Minibinder design against a DUF6883 domain-containing protein

The target was a DUF6883 domain-containing protein from Methylobacteriaceae, possibly a single domain of it.

Target sequence: MSAFGGYGPLRVPSDKIVKYLLNVDHPKGGPKARFFLSFGFDPDRPGIMADALLGHFILNPGTLVPATQGALERMVIEGPLMSPDDRNPQVRSVWQREDDGTAWRLITAVPRAMMR

Starting binder sequence: MSEKLKKLKEEAEKIRAEADQKPIFEISSEALDFAKEVAKDISAGAKKSKEALEKAVEGAYEKAQKIKDKKFKKDLKRLIVYFFALLIKLLQ

A model of the two together, with the target as the first chain:
Amino acid sequence: MSAFGGYGPLRVPSDKIVKYLLNVDHPKGGPKARFFLSFGFDPDRPGIMADALLGHFILNPGTLVPATQGALERMVIEGPLMSPDDRNPQVRSVWQREDDGTAWRLITAVPRAMMR
Amino acid sequence: MSEKLKKLKEEAEKIRAEADQKPIFEISSEALDFAKEVAKDISAGAKKSKEALEKAVEGAYEKAQKIKDKKFKKDLKRLIVYFFALLIKLLQ
Repeated sequence: MSAFGGYGPLRVPSDKIVKYLLNVDHPKGGPKARFFLSFGFDPDRPGIMADALLGHFILNPGTLVPATQGALERMVIEGPLMSPDDRNPQVRSVWQREDDGTAWRLITAVPRAMMR
Repeated sequence: MSEKLKKLKEEAEKIRAEADQKPIFEISSEALDFAKEVAKDISAGAKKSKEALEKAVEGAYEKAQKIKDKKFKKDLKRLIVYFFALLIKLLQ
């Protein structure tokens, strides 16, 4: 039985991809960007990574993190991120409920290999 | 069947190329719910055979063509092609 009712819409800002996830010059994100680029993602084609992240949400189990003071609800997705080179690294994507209460916005994606 | 899937792939690439120019990539709640059901059907078909996989994708595409909401239809076509491309690789 599907438990997917009430999820979405999903939103992935292009700047999250271009200026952070695939930006090797980002102060905090540079190492992650080098990782993602090595799997074939392309900052000139952000839709490729956006579709992979949308698919990551759809295809993998998620854990709901309830809202707290000052922080909206989050969804944490863990599983393979389907990459252009088919190596499909294990990734955690984190999504946050938007202020309108209806959408999930991508906050970050972190390769498992780079987690503590 | 193969020709239908080639045309679907071409259409999806046009949709993705257009989306590359937008400030946000978005999938509606309705498209997401439908895509999750489609993913189940496609996964079940892929476990059986390449032919069953192709029939599942064709069926999902036909359902998508009946959708009147232009945004929903567009979002769904993109996701169906993404799932299909992924699962064809798994059948190799």

Nothing was measured in the lab; all structures and effects on binding were predicted by a model.

The first step was F25M+R78V+K89Q, and in terms of predicted binding it was a setback from the starting baseline. Binder F25, on the strand that paired with the target, had rested against target S14, P46, G47 and A50. R78 and K89, in binder helix 4, had formed salt bridges with target D51 and D86. The variant lacked the ring and both charges and could not be placed reliably, so the loss could not be traced to one substitution.

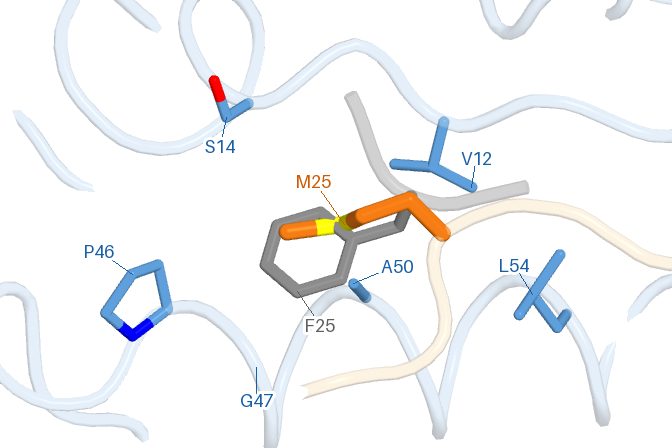
F25M near target V12, S14, P46, G47 and A50, with the old side chain gray, the new one orange and target residues blue. These views use one predicted model apiece and draw its polar contacts as dashes; only those that persist from model to model count as bonds in the text.

With E26V+I27V, also on the binder strand, predicted binding suffered. E26 had formed a salt bridge with target R11, and I27 a backbone hydrogen bond with target L10. Valine can keep a backbone bond but cannot pair with a charge, making the salt bridge a plausible cause, though the modelled complex was too uncertain to tell.

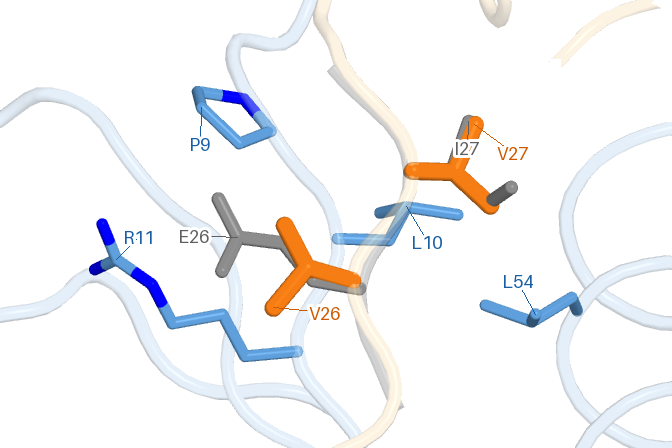
E26V+I27V near target P9, L10 and R11.

The model placed I24L+E26W below the baseline. Binder I24 and E26 had both lain against target R11. Leucine favors strands less than isoleucine does, and tryptophan put a bulky neutral ring in place of the acid. Either could have mattered, and no dependable binding mode emerged.

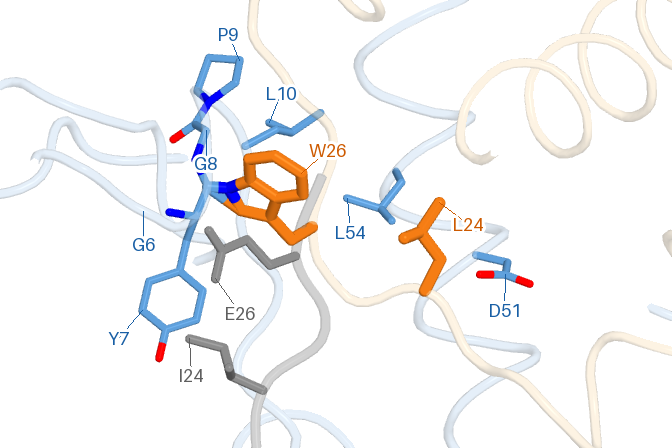
I24L+E26W near target G8, P9 and L10.

E26T+L32Y+R78D came out as a large loss for predicted binding. L32, in binder helix 2, had nestled among target Y7, L10, F57 and I58, where tyrosine may have been too big. The step also removed the acid beside target R11 and put a like charge beside target D51. With the variant's position unresolved, these explanations remained inferences.

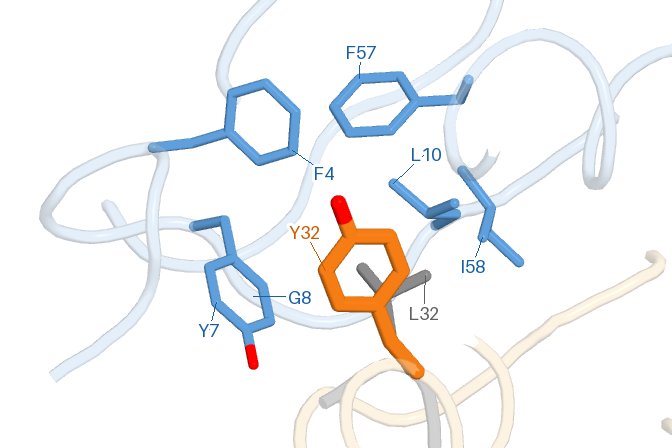
L32Y near target Y7, L10, F57 and I58.

In terms of predicted binding, Y82V was an improvement over the baseline. The tyrosine in binder helix 4 had spread across target D51, A52, G55 and M82, whereas valine touched only G55. Binder K36 gained hydrogen bonds to the backbone of target F57 and I58, while binder L86 and K89 lost packing on target M82 and D86. A smaller side chain may have let the binder settle more comfortably against the target helix. Y82V was carried forward.

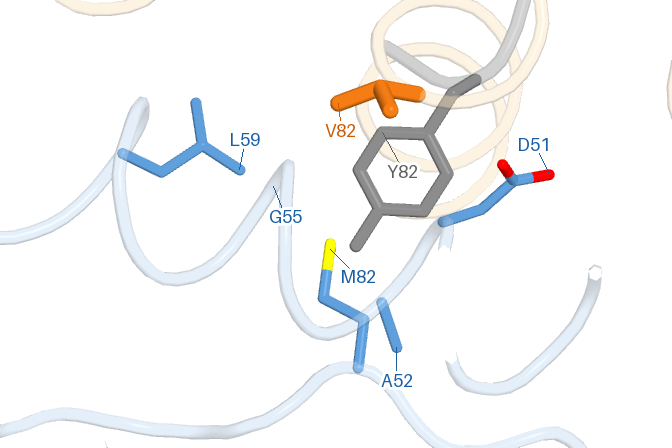
Y82V near target D51, A52, G55 and M82.

On F34L+R78Q+V81Q, predicted binding declined. Binder position 34 made no lasting target contact with either side chain, and the new Q81 only grazed target D51. The clearest change was at binder position 78, where neutral glutamine gave up the salt bridge to D51. That was the likeliest cause, although effects on the binder's own fold were possible.

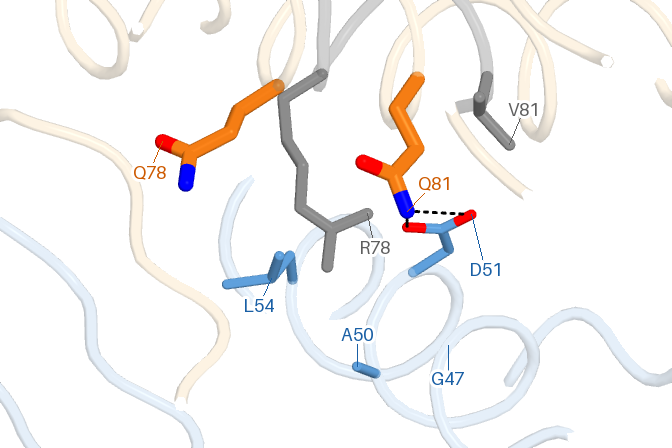
R78Q+V81Q near target A50, D51 and L54.

The prediction for D20L fell far below the baseline. D20, in binder helix 1, had formed a salt bridge with target R45 and a hydrogen bond to the backbone of target G47. Leucine's side chain can do neither, and this substitution alone left the model without a credible complex. The acid appeared to be an anchor.

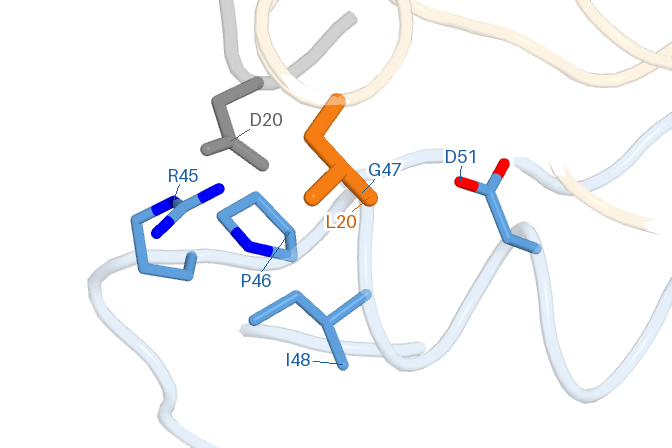
D20L laid onto the earlier design's pose, near target R45, P46 and G47.

I24T amounted to a non-event for predicted binding, and the baseline stood. Threonine lay against target R11 as isoleucine had, and binder L86 picked up a contact with target L59. Both side chains are beta-branched and suit a strand, which suggested that position 24 did not need a large hydrophobic group.

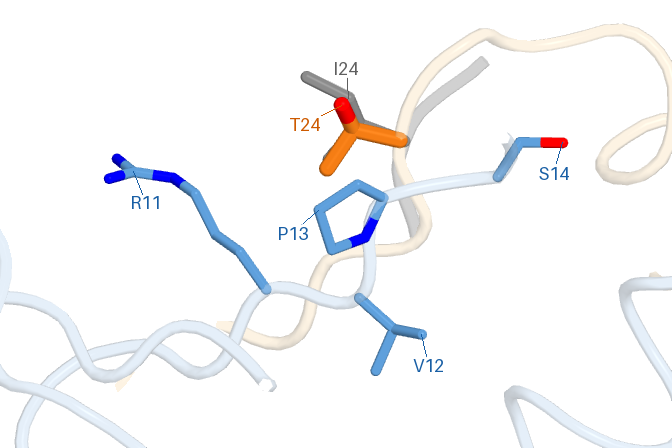
I24T near target R11, V12 and P13.

For predicted binding, A17K+L32K was a large improvement over the baseline. In binder helix 1, K17 lay along target R45, which alanine had hardly reached. Binder K32 gave up leucine's contacts with target Y7, F57 and I58, but kept L10 and added a hydrogen bond to the backbone of target G6. Lysine's carbon chain can cover a hydrophobic surface while its tip reaches a carbonyl, which may have suited this spot. Elsewhere, binder R16 gained packing on target D51, and binder V82 shifted from target G55 to M82. The credit could not be divided, and both substitutions were kept.

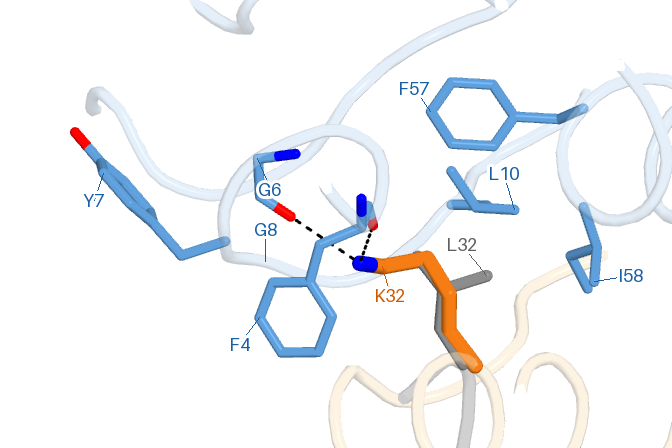
L32K near target G6, Y7, L10, F57 and I58.

Under P23K+K89S, predicted binding weakened. Position 23, in the loop before the binder strand, kept its backbone hydrogen bond with target S14, but serine at 89 no longer reached target D86. Binder R78 and L79 also lost packing on target D51 and L54, although a few contacts formed elsewhere. Losing either proline's rigidity or lysine's reach could have been responsible.

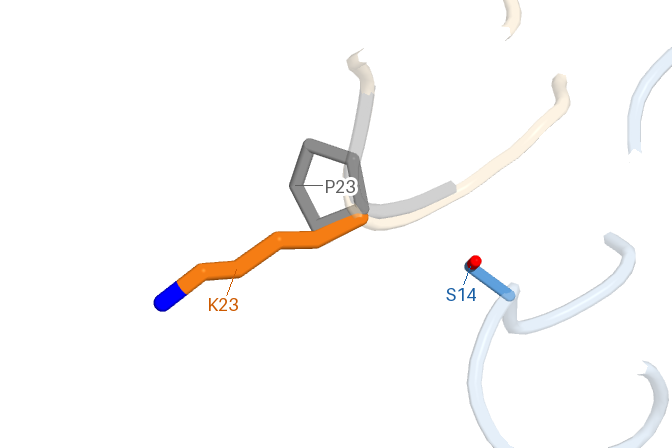
P23K near target S14.

The model put I24R+F25V+L86Y far below the baseline. Binder R24 brought a positive charge close to target R11. V25 kept the backbone bond to target V12 and the contact with A50, but lost S14, P46 and G47. In binder helix 4, Y86 retained target P80 and M82 while losing L59 and N88. Repulsion and poorer packing may both have contributed.

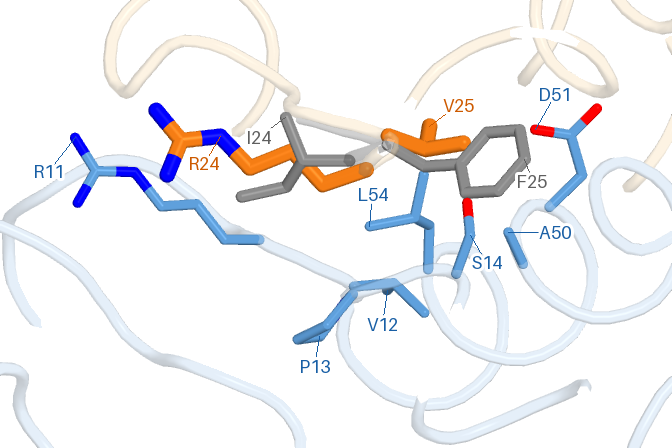
I24R+F25V near target R11, V12, S14 and A50.

F25M, this time alone, proved a large loss for predicted binding. Phenylalanine had filled the space by target S14, P46, G47 and A50 while its backbone paired with V12. With methionine, the model found no convincing arrangement of the two proteins. Hydrophobicity was apparently not enough, and a flat, rigid ring may have been what the site needed.

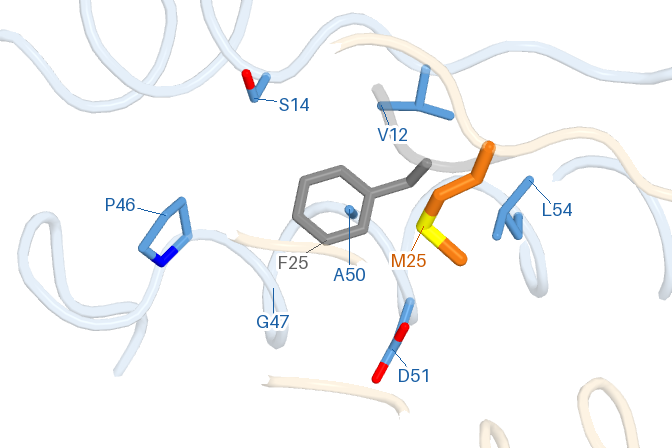
F25M near target V12, S14, P46, G47 and A50.

In predicted binding, K22A+F25H+D75I was an advance on the baseline. Binder H25 preserved a ring and the backbone bond to target V12, and sat against V12, S14 and A50, though no longer P46 or G47. Binder loop position 22 only brushed target S14 before and after. I75, in binder helix 4, lightly touched target D51 and L54, and removing an acid near D51 may have eased repulsion. Binder K32 also gained a contact with target I58. No single substitution could be credited, and all three were carried forward.

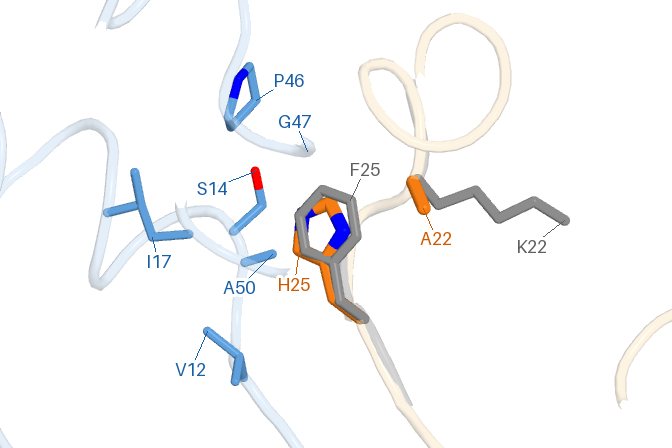
K22A+F25H near target V12, S14 and A50.

With K32L+S43R, predicted binding was essentially unaffected, and neither substitution was kept. Binder L32 lost the hydrogen bond to target G6 but regained Y7 alongside L10 and I58. R43, also in binder helix 2, formed a hydrogen bond to the backbone of target L59, which serine had scarcely touched. The changes may have offset each other, or lysine at 32 may never have been essential.

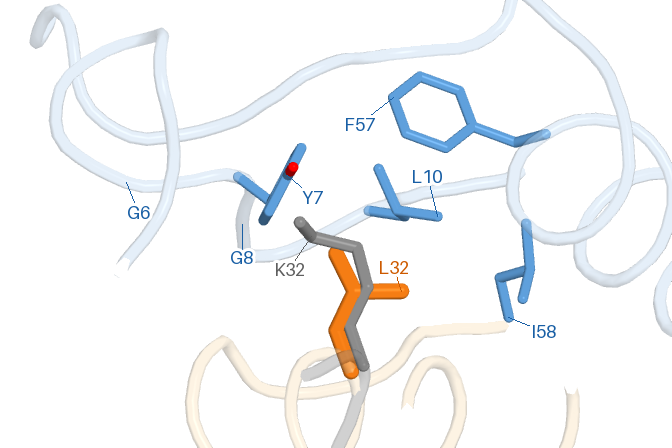
K32L near target G6, Y7, L10 and I58.

S29A+L86T ranked far below the baseline in predicted binding. A29, in binder helix 2, kept target G8 and added P9. Binder L86, however, had been seated among target L59, P80, M82 and N88, and the shorter, more polar threonine only skimmed the last two. Binder R16 and V82 also lost packing on target D51. The emptied hydrophobic site seemed the likelier cause.

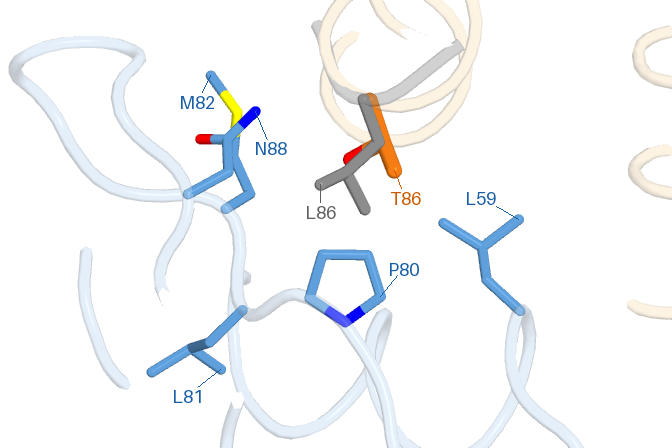
L86T near target L59, P80, M82 and N88.

H25M+D33H+E37S registered as a large loss for predicted binding, with no trustworthy model of the complex. D33 and E37, in binder helix 2, had made no persistent target contacts, whereas H25 had sat against target V12, S14 and A50. Given the result for F25M alone, loss of the ring was the most plausible explanation.

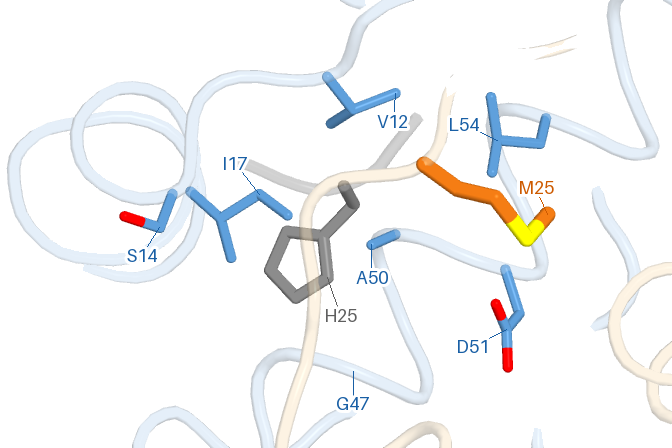
H25M near target V12, S14 and A50.

The best design carried A17K+K22A+F25H+L32K+D75I+Y82V. It was predicted to bind far better than the start, and its interface was modelled with confidence.

Final binder sequence: MSEKLKKLKEEAEKIRKEADQAPIHEISSEAKDFAKEVAKDISAGAKKSKEALEKAVEGAYEKAQKIKDKKFKKILKRLIVVFFALLIKLLQ

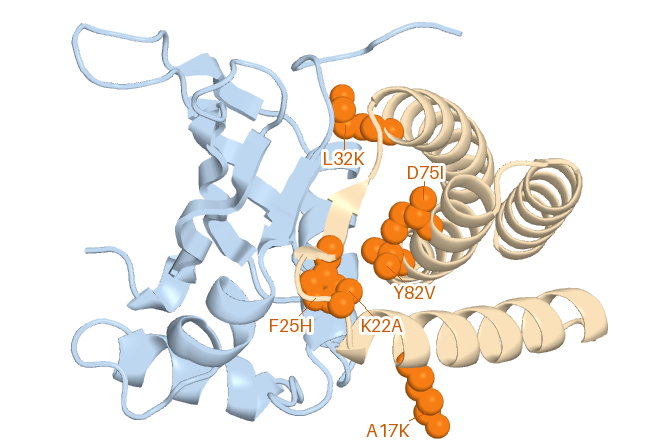
The final complex, with the target pale blue, the binder pale orange and side chains that differ from the start as orange spheres.

Overall, the predictions favored a binder whose backbone at positions 23, 25 and 27 paired with target S14, V12 and L10. The clearest side-chain needs, each shown by a single substitution, were an acid at binder 20 for target R45 and G47, a ring at 25 (phenylalanine or histidine) rather than methionine, and valine rather than bulky tyrosine at 82.

Combined steps gave less direct support for E26 opposite target R11, R78 opposite target D51, K89 near target D86, and leucine at 86 among target L59, P80, M82 and N88. Binder position 32 accepted lysine or leucine against target L10 and I58, and position 24 accepted isoleucine or threonine. The predictions argued against placing like charges beside target R11 or D51, removing their salt-bridge partners, or replacing the ring at 25 with a small or flexible side chain.